The target is a cytochrome b5 heme-binding domain-containing protein from Bacillota, with the sequence: MRLNMAQTFTKEELKQYDGQDGRKAYVAIDGTVYDLTDVPAWQGGKHHGQMAGNDLSEVIKKAPHQKSVLAKLPVVGTLTD

The starting binder is an antibody Fv, numbered sequentially along each chain: VH: QVQLQESGPGLVKPSETLSLTCTVSGFSVGSKALHWVRQAPGKGLEWLGVIISSGKTAYNTPFTSRLTISVDTSKNQFSLKLSSVTAADTAVYYCARLGTSGTVHWGQGTLVTVSS VL: EIVLTQSPDFQSVTPKEKVTITCRASQSVGSKLHWYQQKPDQSPKLLIKHASTLESGIPSRFSGSGSGTDFTLTINSLEAEDAATYYCQQHNYVPFTFGQGTKLEIK

This is the structural model for those sequences.
């Protein structure tokens, strides 16, 4: 899949997209940053002990159905570190 | 401890495919974004493309139809293939880690000459 | 694509003088800009990361400043070994891009 002009993120920058106080909710999975702001299950930036604003790559390995759902969300950039 | 080392043929004939391998040590090739950059003799640096942890790639616009970057995790290597080469593809090719947090490592570079 | 334009393309400089090289981005890259030094037959060497942070092992005569679209590399007292080509590189957007380079020579 091709990345056409994508903004980069660091893990520190990603922390600011935590879905709280009206902020966007982003997560990183395997170097790709997804927007989950409008996902009802993630309202408030939390879902089953997982928090937006984080790299969920290791956690998501234990939840392949959740990984497949998140991979369908809008891509907003890359985590290049 | 981190090292990147390019390898491959130094001479490629026009219209053929340029194929290079970067051997990585000090980290897992699947854990970081990895880049190819080239420099034609006497010219500036030209970013070619990146492969990220998911296996997704981004290529510089002039190369979108000719460039393939791939990973072999079993050998801790990633590779570049550039098809249909011409003399304009003669350059030193670098593999690199160009981390946005400032973690930067370059290979030593390998000259590839495209000539009959 | 983010275009980085360096100025000057070339400068001949007397030792111990101050050298200023600029890099202008076609749109904001925040502080995600690196500066490299490259000598003939060598890989690029990182000097300044994130616009203004000096890389470990780089002499303190090198400094970087700027954010957004306008960036500056400064060499406060030029040494003979500083003769090289200098590149800026943005890492805020993929694809990454480099400036066209600035070649410094010693008078």
């Amino acid at each position: 899949m091709r990345l056409n002009m994508a903004q980069t993120f660091t893990k520190e920058e990603l922390k600011q997209y935590d879905g709280q106080d009206g902020r966007k909710a982003y997560v990183a999975i395997d170097g790709t940053v997804y927007d989950l702001t409008d996902v009802p299950a993630w309202q408030g930036g939390k879902h089953h002990g997982q928090m937006a604003g984080n790299d969920l790559s290791e956690v998501i390995k234990k939840a392949p159905h959740q990984k497949s759902v998140l991979a369908k969300l809008p891509v907003v950039g890359t985590l290049t570190d | 401890q981190v090292q990147l080392q390019e390898s491959g043929p130094g001479l490629v004939k026009p219209s053929e495919t340029l194929s290079l391998t970067c051997t990585v040590s000090g980290f897992s090739v699947g854990s970081k974004a990895l880049h190819w950059v080239r420099q034609a003799p006497g010219k500036g640096l030209e970013w070619l493309g990146v492969i990220i942890s998911s296996g997704k790639t981004a290529y510089n616009t002039p190369f979108t139809s000719r460039l393939t970057i791939s990973v072999d995790t079993s050998k801790n290597q990633f590779s570049l293939k550039l098809s249909s080469v011409t003399a304009a593809d003669t350059a030193v090719y670098y593999c690199a880690r160009l981390g946005t947090s400032g973690t930067v490592h370059w290979g030593q570079g390998t000259l590839v000459t495209v000539s009959s | 694509e983010i275009v980085l334009t360096q100025s000057p393309d070339f400068q001949s400089v007397t030792p111990k003088e101050k050298v200023t090289i600029t890099c202008r981005a076609s749109q904001s890259v925040g502080s995600k800009l690196h500066w490299y030094q490259q000598k003939p037959d060598q890989s690029p060497k990182l000097l300044i990361k994130h616009a203004s942070t000096l890389e470990s092992g780089i002499p303190s005569r090198f400094s970087g400043s700027g954010s957004g679209t306008d960036f500056t590399l400064t060499i406060n007292s030029l040494e003979a070994e500083d003769a090289a080509t200098y590149y800026c590189q943005q890492h805020n957007y993929v694809p990454f891009t480099f400036g066209q380079g600035t070649k410094l020579e010693i008078k």

None of these binders has been made or tested; the structures and binding effects are all predictions.

Our first mutant is light-chain Y93Q, in CDR-L3, and it is predicted to impair binding. Light-chain Tyr93 rests against the target's Met5 and Gln7. With glutamine there, the complex cannot be placed reliably, so we can only infer that the ring's broad surface matters in this setting. The starting design remains the incumbent, our best so far.

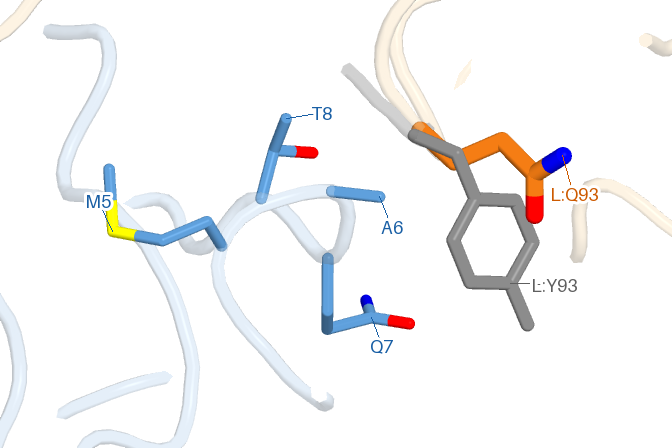
Light-chain Y93Q, with the old side chain gray, the new one orange, and target residues Met5 to Thr8 blue. Dashes in these pictures mark polar contacts in a single prediction; the description keeps to bonds found in a majority of the models.

With light-chain Y93S, the modelled interaction also gets weaker. Serine keeps a hydroxyl but is probably too short to cover the target's Met5 and Gln7 as tyrosine does. Again, no dependable arrangement emerges, and we keep the incumbent.

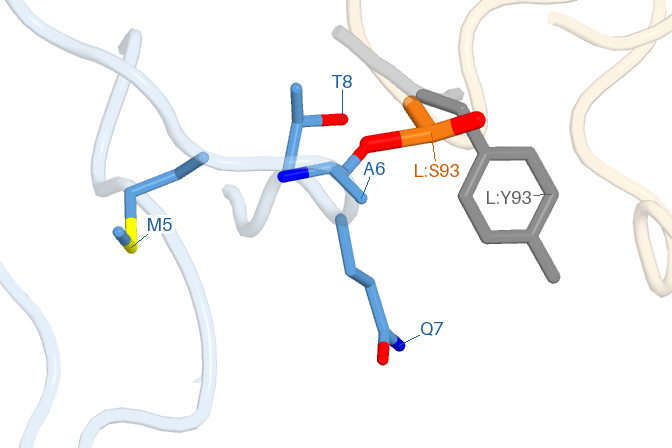
Light-chain Y93S beside target Met5, Ala6, Gln7 and Thr8.

Next come heavy-chain K56I in CDR-H2 and G99D in CDR-H3, which together are expected to reduce affinity. Heavy-chain Lys56 lies against target Met1, while Gly99 just grazes target Thr80 and Asp81. An aspartate near that acidic residue could be repelled, but the mutant's structure is uncertain and we cannot separate the edits. Neither is kept.

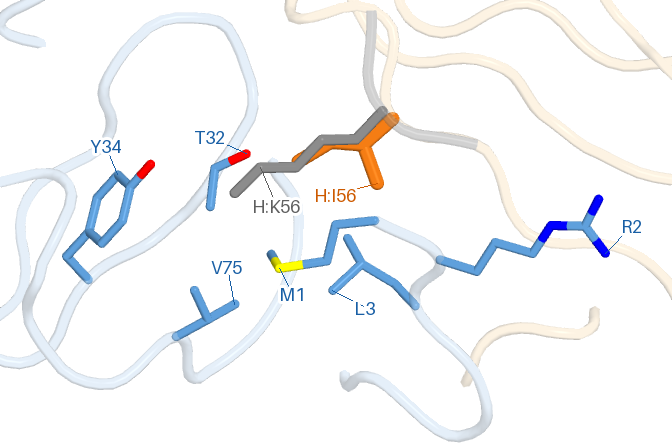
Heavy-chain K56I with target Met1 to Leu3, Thr32, Tyr34 and Val75.

Now take heavy-chain I52L, in CDR-H2. It is predicted to improve binding and becomes the incumbent. Isoleucine contacts the target's Leu3 and Gly31, whereas leucine reaches its Thr78 and Thr80. Heavy-chain Lys56 gains a hydrogen bond to target Thr32, although backbone bonds to target Asp30 and Leu3 disappear. The two side chains are the same size, so the benefit probably comes from shape: leucine branches farther from the backbone.

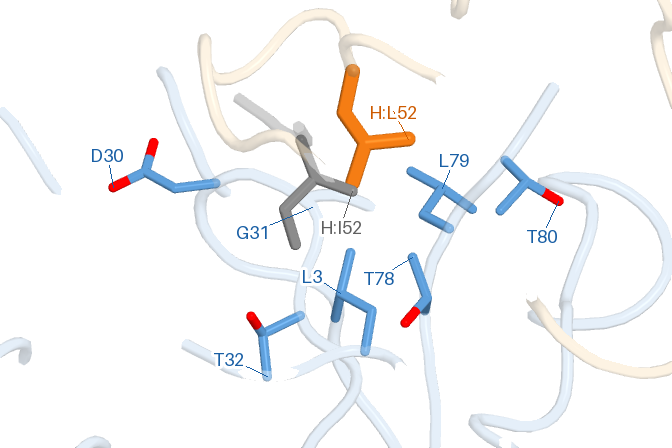
Heavy-chain I52L among target Leu3, Gly31, Thr78 and Thr80.

Combine heavy-chain L52I with light-chain N92L, in CDR-L3, and the modelled interaction gets weaker. The isoleucine returns to target Leu3 and Gly31, and the bond from heavy-chain Lys56 to target Thr32 goes. Light-chain Leu92 keeps the backbone pairing with target Thr8 and adds contact with the neighbouring Gln7. Whatever that contributes, it does not offset undoing the previous edit, and the incumbent stands.

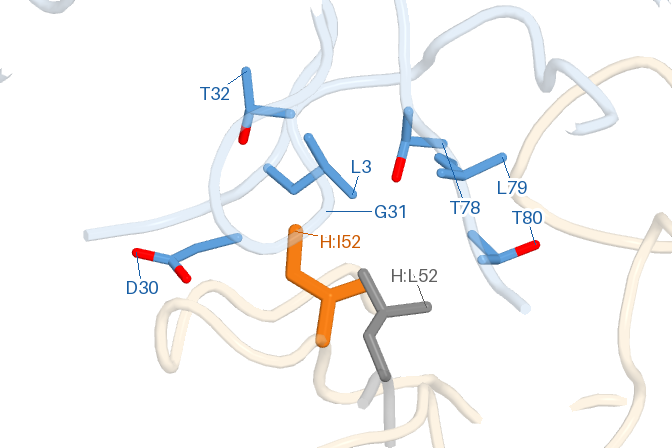
Heavy-chain L52I among target Leu3, Gly31, Thr78 and Thr80.

Light-chain K32T in CDR-L1, together with V94M in CDR-L3, is predicted to impair binding severely. Light-chain Lys32 forms a salt bridge with target Glu13 and hydrogen-bonds to both the backbone and side chain of target Thr8. Light-chain Val94 pairs its backbone with target Met5 and Ala6. The mutant has no trustworthy bound structure, and either edit could be responsible, so both are dropped.

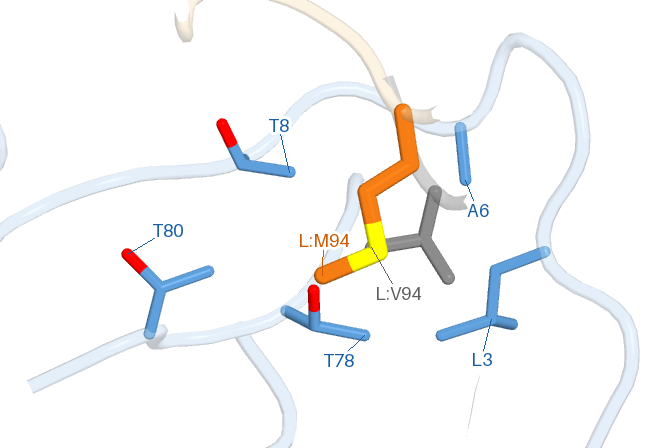
Light-chain V94M with target Leu3, Ala6, Thr8, Thr78 and Thr80.

Light-chain K32N, on its own, is expected to reduce affinity sharply. Asparagine can form hydrogen bonds, but it is shorter than lysine and has no charge to offer target Glu13. That is a plausible explanation, though the complex is too uncertain to show new contacts.

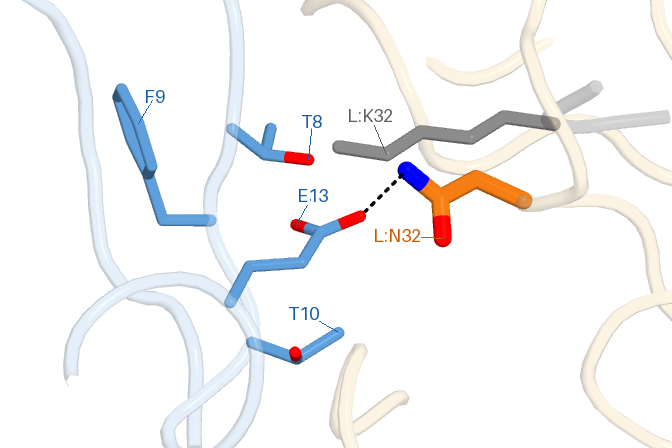
Light-chain K32N near target Thr8, Phe9, Thr10 and Glu13.

What about light-chain K32R? The modelled interaction gets much weaker here too, again without a reliable placement. Arginine is positive, so charge alone is not enough. Perhaps lysine's compact tip fits between the target's Thr8 and Glu13 in a way the broad guanidinium group cannot. Lysine stays.

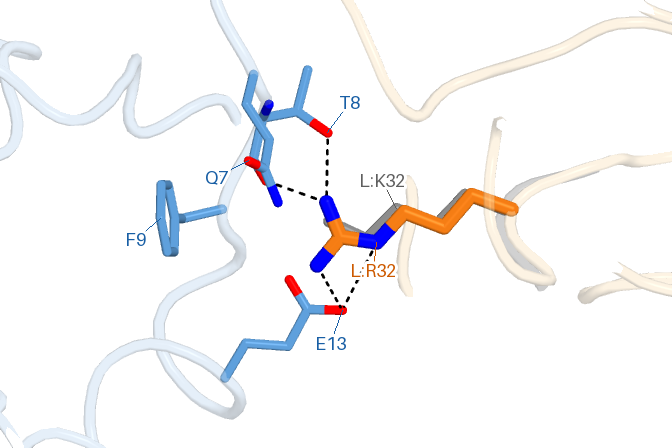
Light-chain K32R near target Gln7, Thr8, Phe9 and Glu13.

Back in CDR-L3, light-chain P95L is expected to enhance affinity, and we carry it forward. Both proline and leucine lean on target Asn4, but the binder shifts. Heavy-chain Leu52 picks up target Leu3, and heavy-chain Ser53 hydrogen-bonds to the backbone of target Asp30, while heavy-chain Lys56 loses its bond to target Thr32. Proline restricts the backbone, so replacing it may let the loop, and with it the whole antibody, settle differently.

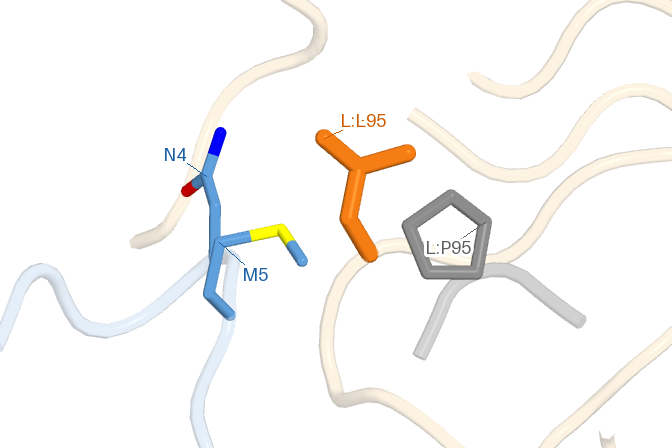
Light-chain P95L beside target Asn4 and Met5.

Heavy-chain S54T, in CDR-H2, is predicted to impair binding. The serine only skims target Thr32, Tyr34 and Val75, and threonine is just as loosely placed by target Asp30 and Gly31. But the binder moves, and heavy-chain Ser53 loses its hydrogen bonds to target Asp30 and Thr32. New bonds from heavy-chain Thr100 to target Thr80 and Asp81 apparently do not compensate, so we retain serine.

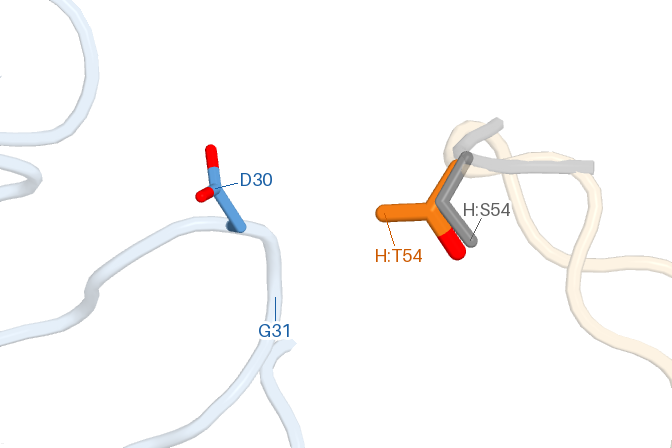
Heavy-chain S54T near target Asp30 and Gly31, with the old binder laid onto the new pose.

With heavy-chain A33L in CDR-H1 and light-chain Y93Q together, the modelled interaction gets stronger, giving us a new incumbent. Heavy-chain Ala33 has no consistent contact, while leucine extends to target Gly31 and Thr78. Light-chain Gln93 maintains the tyrosine's contact with target Met5, and light-chain His91 and Val94 gain packing against target Thr80 and Asn4, respectively. It is tempting to credit the leucine for filling a gap, since Y93Q alone fares poorly in the starting design. But the background has changed, so the credit belongs to the pair.

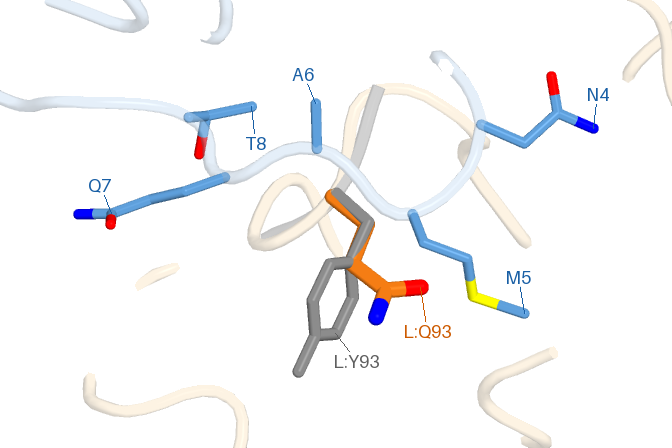
Light-chain Y93Q alongside target residues Asn4 to Thr8.

Heavy-chain L33W is expected to reduce affinity. Tryptophan spreads across the target's Thr8, Thr78, Thr80 and Asp81, but the binder repositions. Heavy-chain Leu52 leaves target Thr78, and heavy-chain Ser53 loses its bonds to the backbone of target Ile29 and Asp30. The big ring seems to win its contacts at the expense of CDR-H2, and leucine stays.

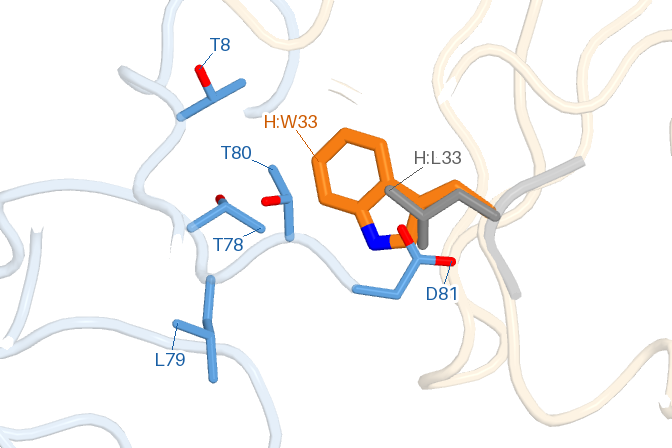
Heavy-chain L33W with target Thr8 and Thr78 to Asp81, the old binder superimposed on the new pose.

Heavy-chain G99N leaves predicted binding essentially unchanged. Glycine brushes target Thr80, and asparagine makes only glancing contact with target Thr78, Leu79 and Thr80. There appears to be room for this side chain but little for it to do. We keep the incumbent.

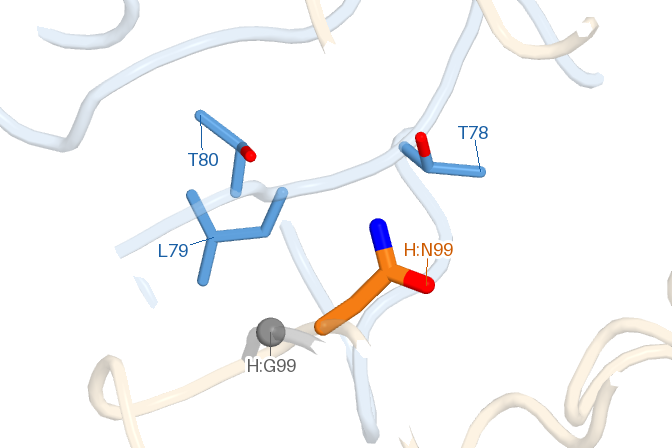
Heavy-chain G99N near target Thr78, Leu79 and Thr80.

Light-chain V94F is predicted to impair binding greatly. Valine nestles among the target's Leu3, Asn4 and Ala6. Phenylalanine still pairs with the target backbone, but its ring lies against target Leu3 and Thr78. Meanwhile, target Asn4 loses its hydrogen bonds to the backbones of heavy-chain Tyr59 and light-chain Leu95. The extra bulk likely disturbs a close fit, and we set this mutant aside.

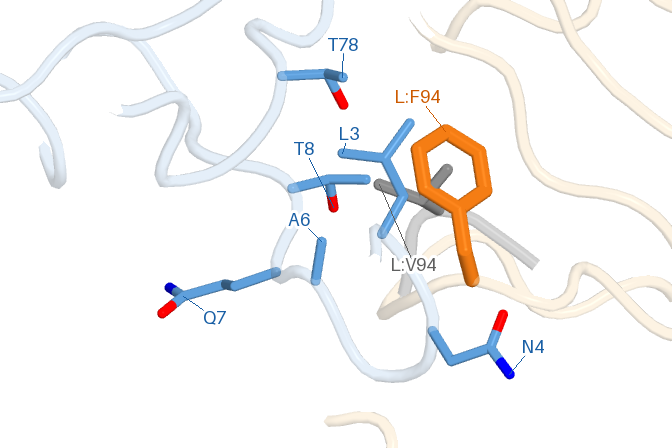
Light-chain V94F among target Leu3, Asn4, Ala6 and Thr78.

When we pair heavy-chain T57S, in CDR-H2, with light-chain L95D, the modelled interaction gets weaker. Either residue at heavy-chain position 57 scarcely reaches target Leu3, and light-chain Asp95 preserves leucine's packing and backbone bond with target Asn4. Elsewhere, heavy-chain Ala58 gains contact with that asparagine, and light-chain His91 loses packing against target Thr80. These small differences do not clearly explain the result. Neither edit is retained.

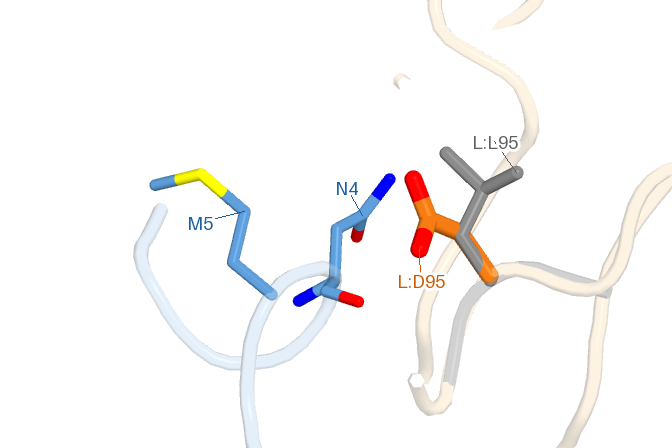
Light-chain L95D beside target Asn4 and Met5.

Light-chain L95P is expected to reduce affinity by a wide margin. In the incumbent, light-chain Leu95 both touches target Asn4 and hydrogen-bonds to it, backbone to backbone. Proline lacks an amide hydrogen and stiffens the loop, which could prevent that pairing, although we have no reliable mutant structure to check.

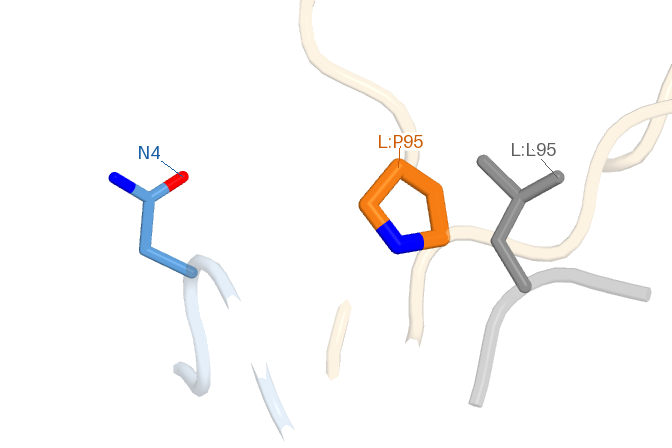
Light-chain L95P beside target Asn4.

The best design overall therefore carries heavy-chain A33L and I52L with light-chain Y93Q and P95L. It is predicted to bind far better than the start, and its interface is modelled with confidence.

Here is its sequence: VH: QVQLQESGPGLVKPSETLSLTCTVSGFSVGSKLLHWVRQAPGKGLEWLGVILSSGKTAYNTPFTSRLTISVDTSKNQFSLKLSSVTAADTAVYYCARLGTSGTVHWGQGTLVTVSS VL: EIVLTQSPDFQSVTPKEKVTITCRASQSVGSKLHWYQQKPDQSPKLLIKHASTLESGIPSRFSGSGSGTDFTLTINSLEAEDAATYYCQQHNQVLFTFGQGTKLEIK

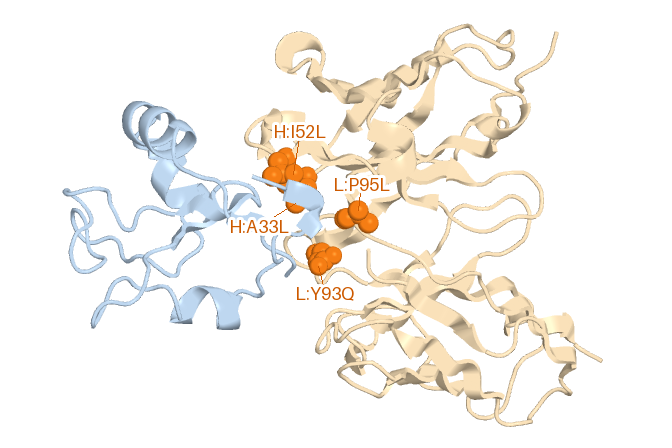
The whole final complex, with the target pale blue, the binder pale orange, and side chains that differ from the start as orange spheres.

So what does this target want? On the light chain, the predictions favor Lys32, which engages target Thr8 and Glu13, and a CDR-L3 whose backbone hydrogen-bonds to target Asn4, Ala6 and Thr8. That loop does best with compact valine at position 94 and leucine at 95. Position 93 covers target Met5, and glutamine serves there in the final context, though not in the starting one.

On the heavy chain, the predictions favor medium-sized hydrophobic side chains, with Leu33 and Leu52 covering the patch formed by target Leu3, Gly31 and Thr78. They also favor keeping the small polar pair Ser53 and Ser54, the first of which hydrogen-bonds to target Ile29, Asp30 and Thr32.

They argue against replacing light-chain Lys32, even with arginine, and against phenylalanine at light-chain 94 or proline at 95. On the heavy chain, they disfavor tryptophan at 33 and threonine at 54. In these models, a side chain's new contacts seem worth little if they cost the hydrogen bonds around the target's Asn4 or Asp30.